The surface covered by the binder was formed by several helices and an adjoining loop, with aromatic and methionine side chains set among lysines, arginines and histidines. It belonged to the P pilus assembly/Cpx signaling pathway, periplasmic inhibitor/zinc-resistance associated protein of Methylophaga.

Target sequence: MRKLFILLSMIPLAAVAMPSEEGAKQCADKHHHMKHKKGGDIPFYLRDMALTDTQKAQVKAMMEKRHADKKNSKSDYWENKKAIKEVTQAETLDEAALEQLIDESLAMKKEQSMARARFHHEMFNLLTAEQQQKLTEKMAKHKEKAHH

Starting minibinder, 63 residues: SLSEDIEFLLRAFREAKAAGMSDDEILAYLKRLAKNLSPPVREIFKYSDGDPEEAAYYLMSSS

In silico complex, binder last:
Amino acid sequence: MRKLFILLSMIPLAAVAMPSEEGAKQCADKHHHMKHKKGGDIPFYLRDMALTDTQKAQVKAMMEKRHADKKNSKSDYWENKKAIKEVTQAETLDEAALEQLIDESLAMKKEQSMARARFHHEMFNLLTAEQQQKLTEKMAKHKEKAHH
Amino acid sequence: SLSEDIEFLLRAFREAKAAGMSDDEILAYLKRLAKNLSPPVREIFKYSDGDPEEAAYYLMSSS
């Protein structure tokens, strides 16, 4: 059991940030739930692309839709994780129930990945060729660092 | 700097994945680390709800 235990130990130290994140009343994003207004905000990584007013409106609409879609699927993901935990902690393991729950988890992961790829494809195609080149260069720079 | 903040969070993301943390745990962890970092970095999490891979995408796309 190599490195896994050490990393887990270090991660709980971050949980020692102790503001009980679980005490959702004091949650870290407490300032606001999003009242959803942030629709006027262009993601930081696009703000230096010299977007036209039309492009800004399209990005804003896509970001709002993306956020809403992710919110709508969030409880299903949490309920699936909870159900798997309950099956795993039962006195006897119901293998058929567990398999069905894992299949559901995999299907949700697939859909999430597809939606993410489609969203970024659409966002990329909103950009001009010059803007696309600039974004590609920025991502290549950080991708190389992030994967080492 | 902003670049240093981005790389710090990307490193934390990779370490959390290697540790086997769940998606929800990773995202909460990154948000907590970001509280004391540059405002643009904190903003990345506005649309990363429930998906730490999206947060990593935005981090990699920022400069």

Every structure was computed, and every verdict on binding was a prediction drawn from a modelled interface rather than a measurement. Each round altered the best variant so far, called the working design, and was judged against it.

In round 1, Y47V seemed to leave predicted affinity intact, and the starting sequence remained the working design. The change replaced a large aromatic side chain in the binder's third helix with a small branched one. Neither version could be placed reliably on the target, so their contacts could not be compared.

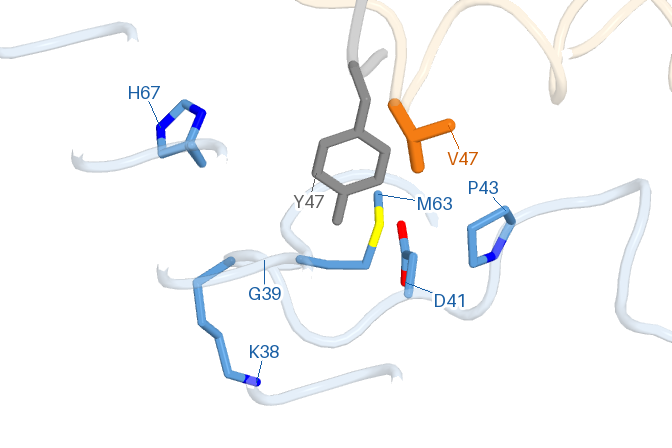
Y47V near target Asp41, Pro43 and Met63, with the old side chain in gray, the new one in orange and target residues in blue. Only one of the repeated predictions is pictured each time, with dashes for its possible hydrogen bonds; the description keeps to bonds found in a majority of the models.

Round 2 assessed E54L with Y58E and returned a predicted loss in affinity. The binder's fourth helix gave up an acid at one position and gained one, in place of an aromatic ring, at another. With no dependable pose, the loss could not be traced to a contact or to either change alone.

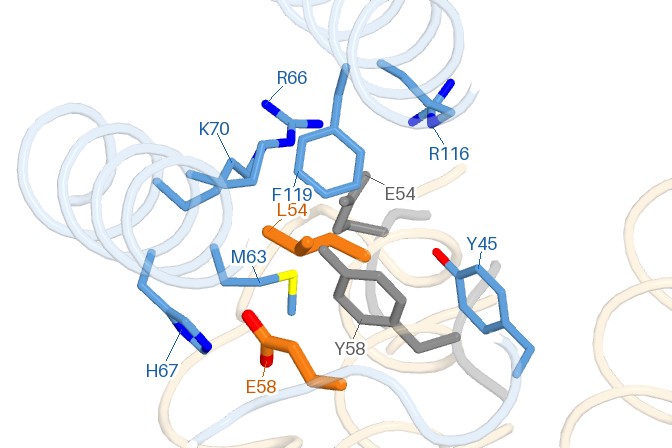
E54L and Y58E, with target Tyr45, Arg66, Lys70 and Arg116.

Following K46Q in round 3, the binder was predicted to hold the target less tightly. Glutamine kept a polar side chain in the third helix but removed a positive charge. The binder's placement remained uncertain and offered no explanation.

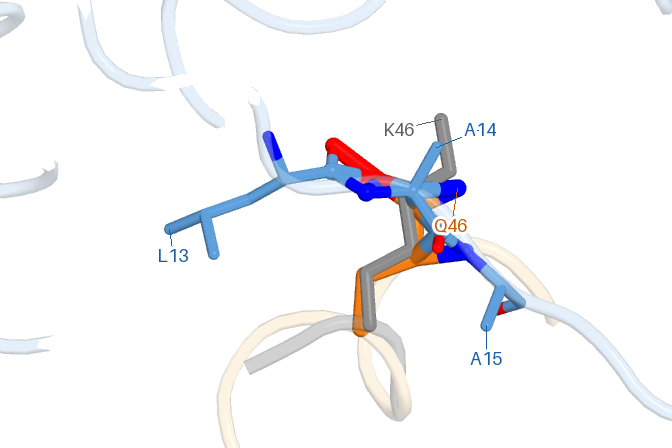
K46Q, with the old binder laid onto the new pose near target Leu13, Ala14 and Ala15.

In round 4, the model suggested that E43S with S48Y left affinity lower than before. One change removed an acid from the binder's third helix, and the other put a bulky ring in the following loop. No trustworthy complex emerged to show which mattered.

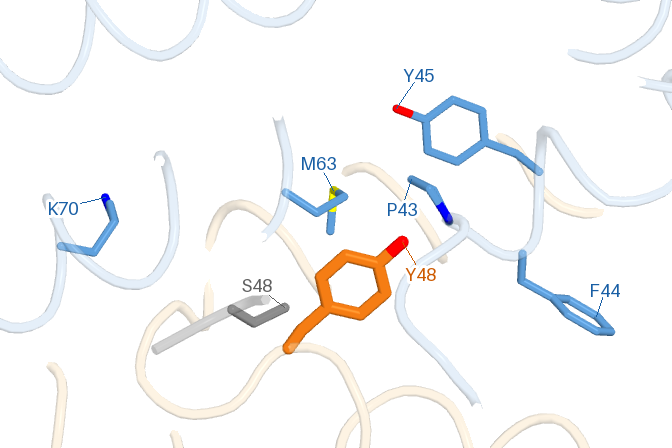
S48Y, with target Pro43, Phe44, Tyr45 and Lys70.

For the Y57E variant of round 5, binding was expected to be weaker than the working design's. Trading tyrosine for glutamate in the fourth helix removed aromatic surface and added a charge that would be costly to bury. This was only a possible cause, since the pose was unresolved.

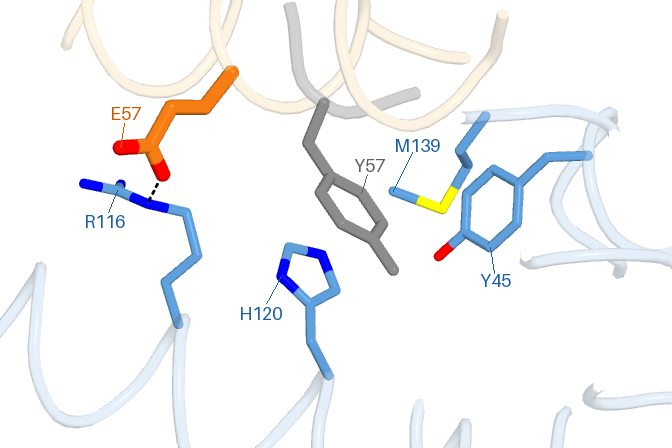
Y57E, with target Tyr45, Arg116, His120 and Met139.

After E53T and S61W in round 6, computed affinity was lower. The binder's fourth helix lost a negative charge, and a small serine gave way to the largest side chain. Lost attraction and crowding were both conceivable, but without a settled pose neither could be established.

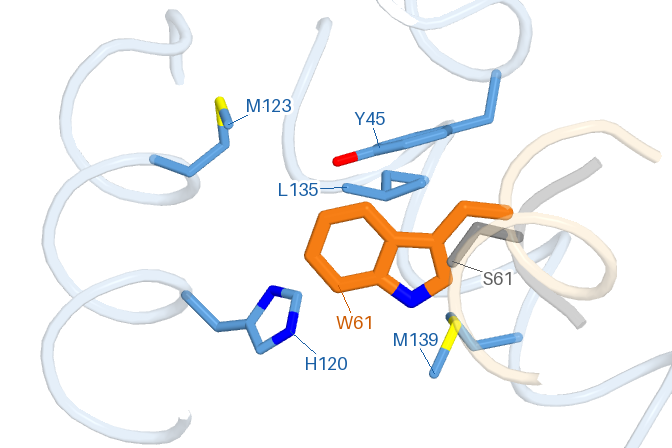
S61W, with target Tyr45, Leu135 and Met139.

In round 7, I6H with L59V appeared to diminish predicted affinity. Both changes reduced hydrophobic character, in the first and fourth helices respectively, and might have loosened the binder's own fold. There were no reliable target contacts to interpret, and the starting sequence stayed in place.

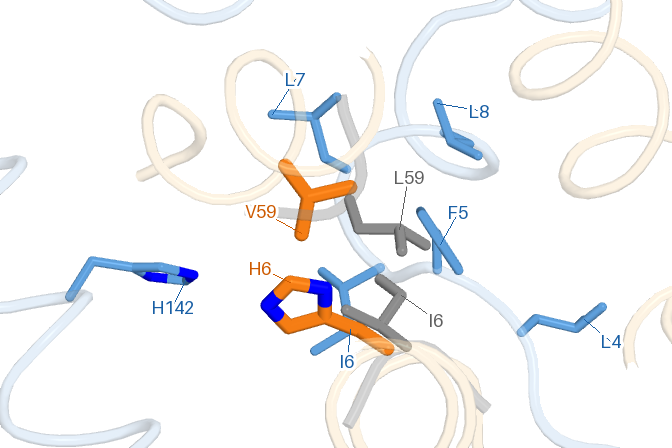
I6H and L59V, with the old binder laid onto the new pose near target Phe5, Leu8 and His142.

Round 8 assessed S61A and returned a large predicted gain in affinity. The binder, poorly placed while it carried Ser61, now took a defined position. Its Ala61, in the fourth helix, nestled against target Tyr45 and Met139 and made a backbone hydrogen bond to target Lys138. The change removed only a hydroxyl, which suggested that this nonpolar patch penalized a buried polar group. The earlier loss with tryptophan, although confounded by a second change, was compatible with a site that also had little room. S61A was carried forward.

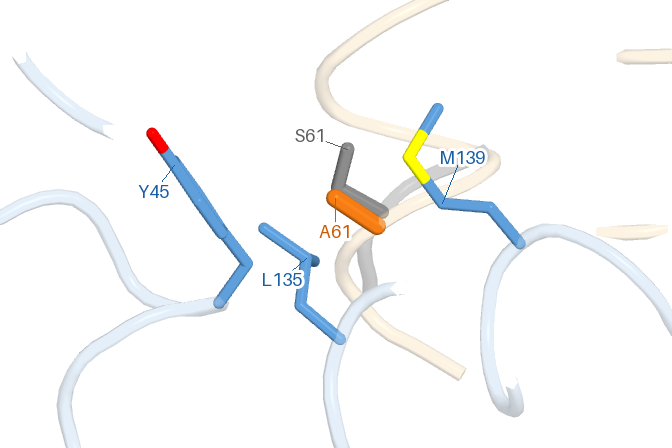
S61A, with target Tyr45, Leu135 and Met139.

Following D24A and E54R in round 9, the binder was predicted to bind far less tightly, and the pair was discarded. In the working design, Asp24 of the second helix had formed a salt bridge with target Lys81. Binder Glu54, in the fourth helix, had paired with target Arg66 and lain against target Arg116 and His120. The variant no longer had a credible pose. An arginine facing other arginines plausibly caused repulsion, although this round alone could not separate the two changes.

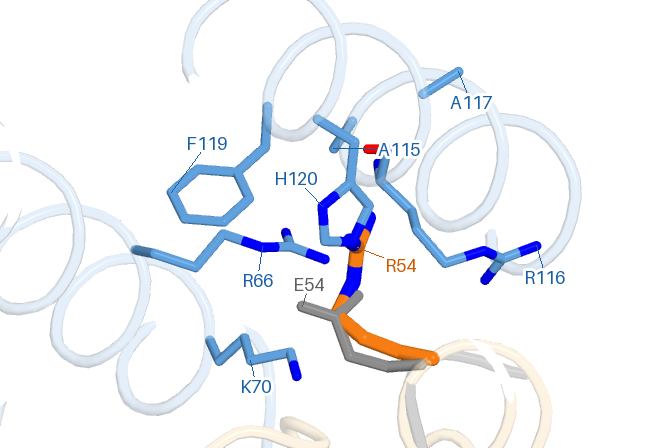
E54R, with the variant laid onto the earlier design's pose near target Arg66, Lys70, Arg116 and His120.

In round 10, the model suggested that E7T left affinity where it was, and the change was not kept. Glu7 in the binder's first helix had rested against target His142 and Lys145, with a hydrogen bond to the former and a salt bridge to the latter. The shorter threonine only grazed them. These polar contacts apparently contributed little, perhaps because water competed for them.

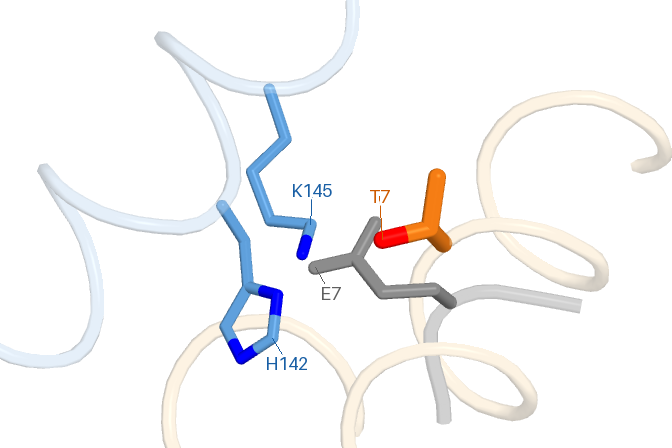
E7T, with target His142 and Lys145.

For the M60T variant of round 11, binding was expected to be on par with the working design's. Threonine in the fourth helix leaned on target Met139 as methionine had, so a long side chain seemed unnecessary there. Elsewhere, binder Ile44 gained contact with target Phe44, while binder Asp24 lost its salt bridge to target Lys81. Methionine was retained.

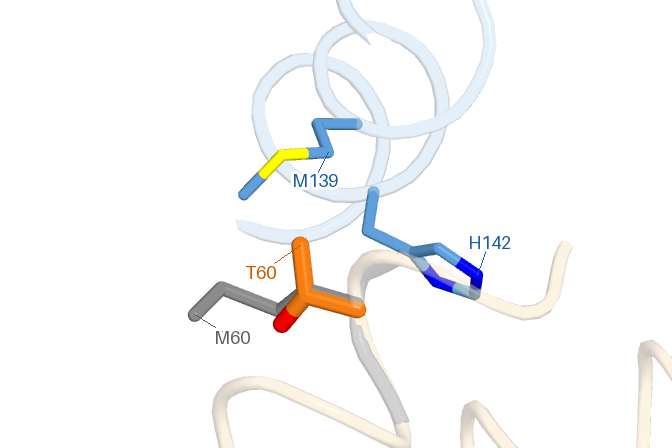
M60T, with the old binder laid onto the new pose near target Met139 and His142.

After S62V in round 12, modelled affinity was lower. Both side chains, at the end of the fourth helix, touched target Phe44. With valine present, however, binder Leu2 lost contact with that ring, and binder Leu10 parted from target His142. The branched side chain may have nudged the first helix away from the target, so that extra hydrophobic bulk beside an aromatic residue brought no net benefit.

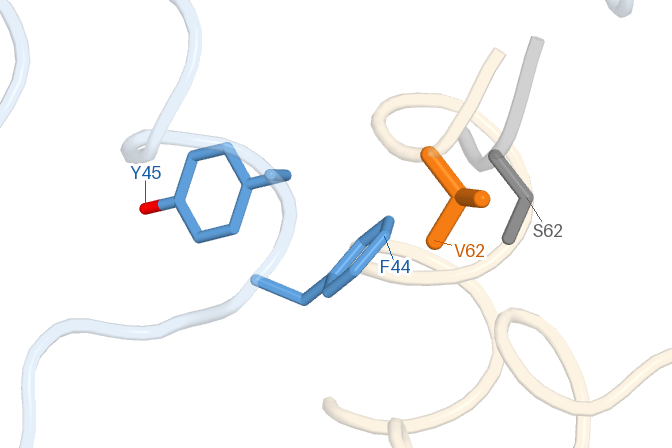
S62V, with target Phe44 and Tyr45.

In round 13, D24A alone seemed to preserve predicted affinity, and the working design stood. Alanine gave up the salt bridge to target Lys81 and found no consistent partner, so that bridge appeared dispensable. This result pointed to E54R as the main source of the large loss in round 9, and showed how unequal two salt-bridging positions could be.

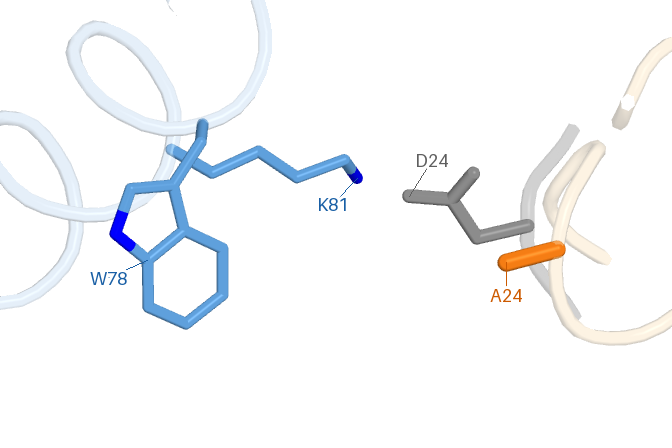
D24A, with target Trp78 and Lys81.

Round 14 assessed L10F and returned a predicted loss in affinity. Leu10 in the binder's first helix had sat against target His142, whereas phenylalanine made no lasting contact with the target. The larger, rigid ring probably fitted poorly in the space that leucine had occupied, and the change was dropped.

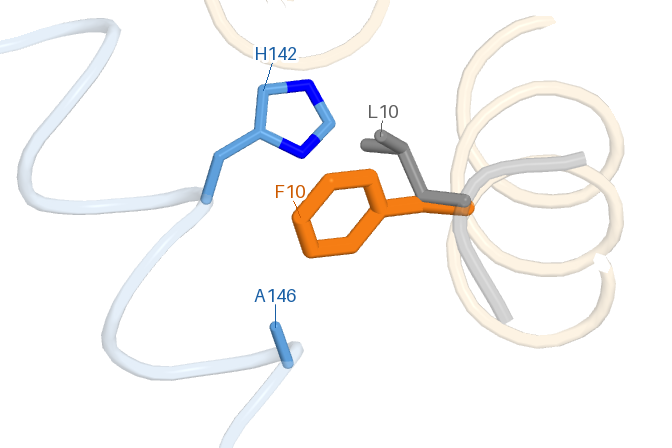
L10F, with target His142 and Ala146.

Following D49E in round 15, the binder was predicted to bind more tightly, and the change joined S61A in the working design. Binder Asp49, in the loop between the third and fourth helices, had only brushed target Lys70 and Lys74, and glutamate brushed Lys70 alone. These contacts did not explain the gain, although the extra methylene might have let the same negative charge sit more favorably near a basic surface.

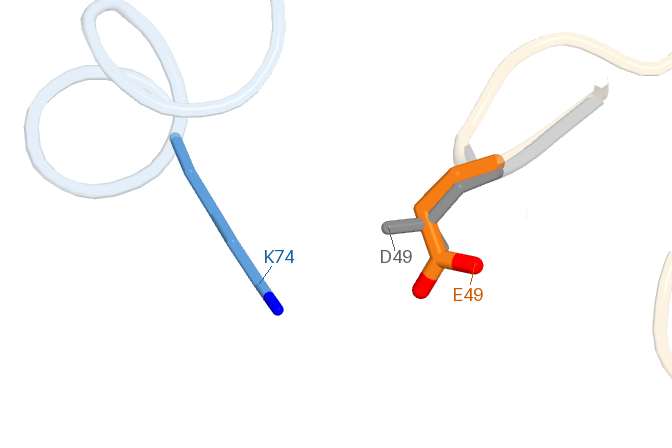
D49E, with the old binder laid onto the new pose near target Lys74.

In round 16, the model suggested that S48A with S63R left affinity higher than before, and both were carried forward. Binder loop position 48 stayed in glancing contact with target Lys70. At the binder's C terminus, Ser63 had hydrogen-bonded to the backbone of target Lys138 and to target His142, against which it also rested. Arg63 bonded to the backbones of target Lys138 and Met139 and lay along target Lys141. Contacts of binder Ile6 with target His142 and of binder Tyr57 with target Tyr45 were lost. Arginine's reach and hydrogen-bond donors offered a plausible explanation, but neither change was tested alone.

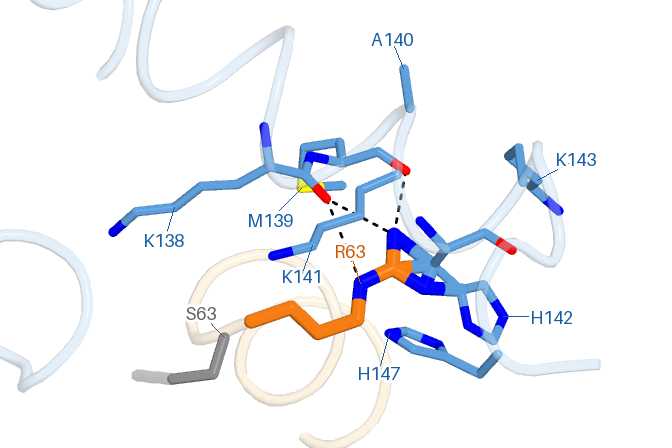
S63R, with target Lys138, Met139, Lys141 and His142.

For the E53D variant of round 17, binding was expected to match the working design's, and glutamate was kept. Glu53 in the binder's fourth helix had lain against target Arg116. Aspartate preserved that contact and added salt bridges to target Lys109 and Arg116. Binder Lys17 also came close to target Lys109, however, and repulsion between them may have cancelled any benefit.

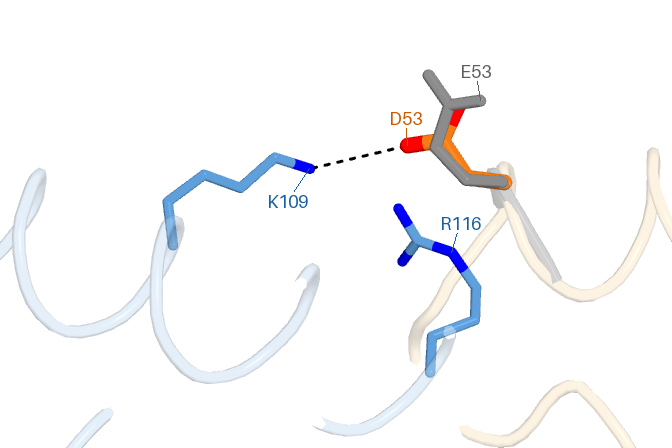
E53D, with target Lys109 and Arg116.

After M60R and R63S in round 18, predicted affinity was lower. Binder Arg60 still met target Met139, but the restored Ser63 lost the backbone hydrogen bonds and merely skimmed target Lys138, Lys141 and His142. Binder Ile6 regained target His142, while binder Tyr47 lost target Asp41. The result was consistent with a useful terminal arginine, although placing a charge beside target Met139 could also have been costly.

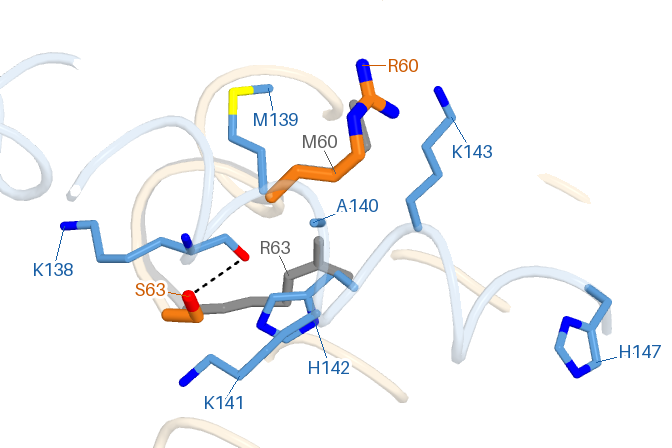
R63S and M60R, with target Lys138, Met139, Lys141 and His142.

The best design overall came from round 16 and carried S48A, D49E, S61A and S63R. Its interface was confidently modelled, and its predicted binding was far better than that of the starting design.

Final sequence: SLSEDIEFLLRAFREAKAAGMSDDEILAYLKRLAKNLSPPVREIFKYAEGDPEEAAYYLMASR

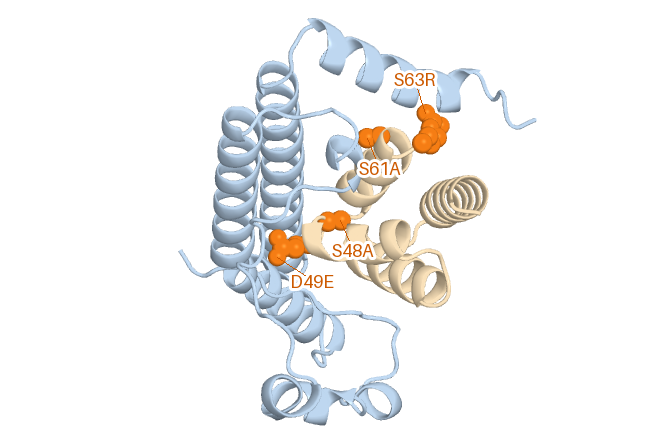
The whole final complex, with the target in pale blue, the binder in pale orange and side chains that differ from the start as orange spheres.

Taken together, the predictions favored a close nonpolar fit between the binder's fourth helix and the target. The clearest preference was for a small nonpolar residue at binder position 61, facing target Tyr45 and Met139. Around it, binder Tyr57 met target His120 and Met139, and binder Tyr58 met target Tyr45 and His120. Binder Leu2, Pro40 and Ser62 gathered around target Phe44.

The predictions also favored acids opposite the target's basic residues, above all binder Glu54, which bridged target Arg66 and Lys70 in the final complex. Glutamate was preferred to aspartate at binder position 49, where it ultimately hydrogen-bonded to target His67. A terminal arginine reaching the target backbone was favored in combination with binder Ala48. Binder positions 7, 24, 53 and 60 each tolerated a smaller side chain. The changes to avoid, on these predictions, were a positive charge at binder position 54, a hydroxyl or possibly great bulk at 61, an acid at 57, valine at 62 and phenylalanine at 10.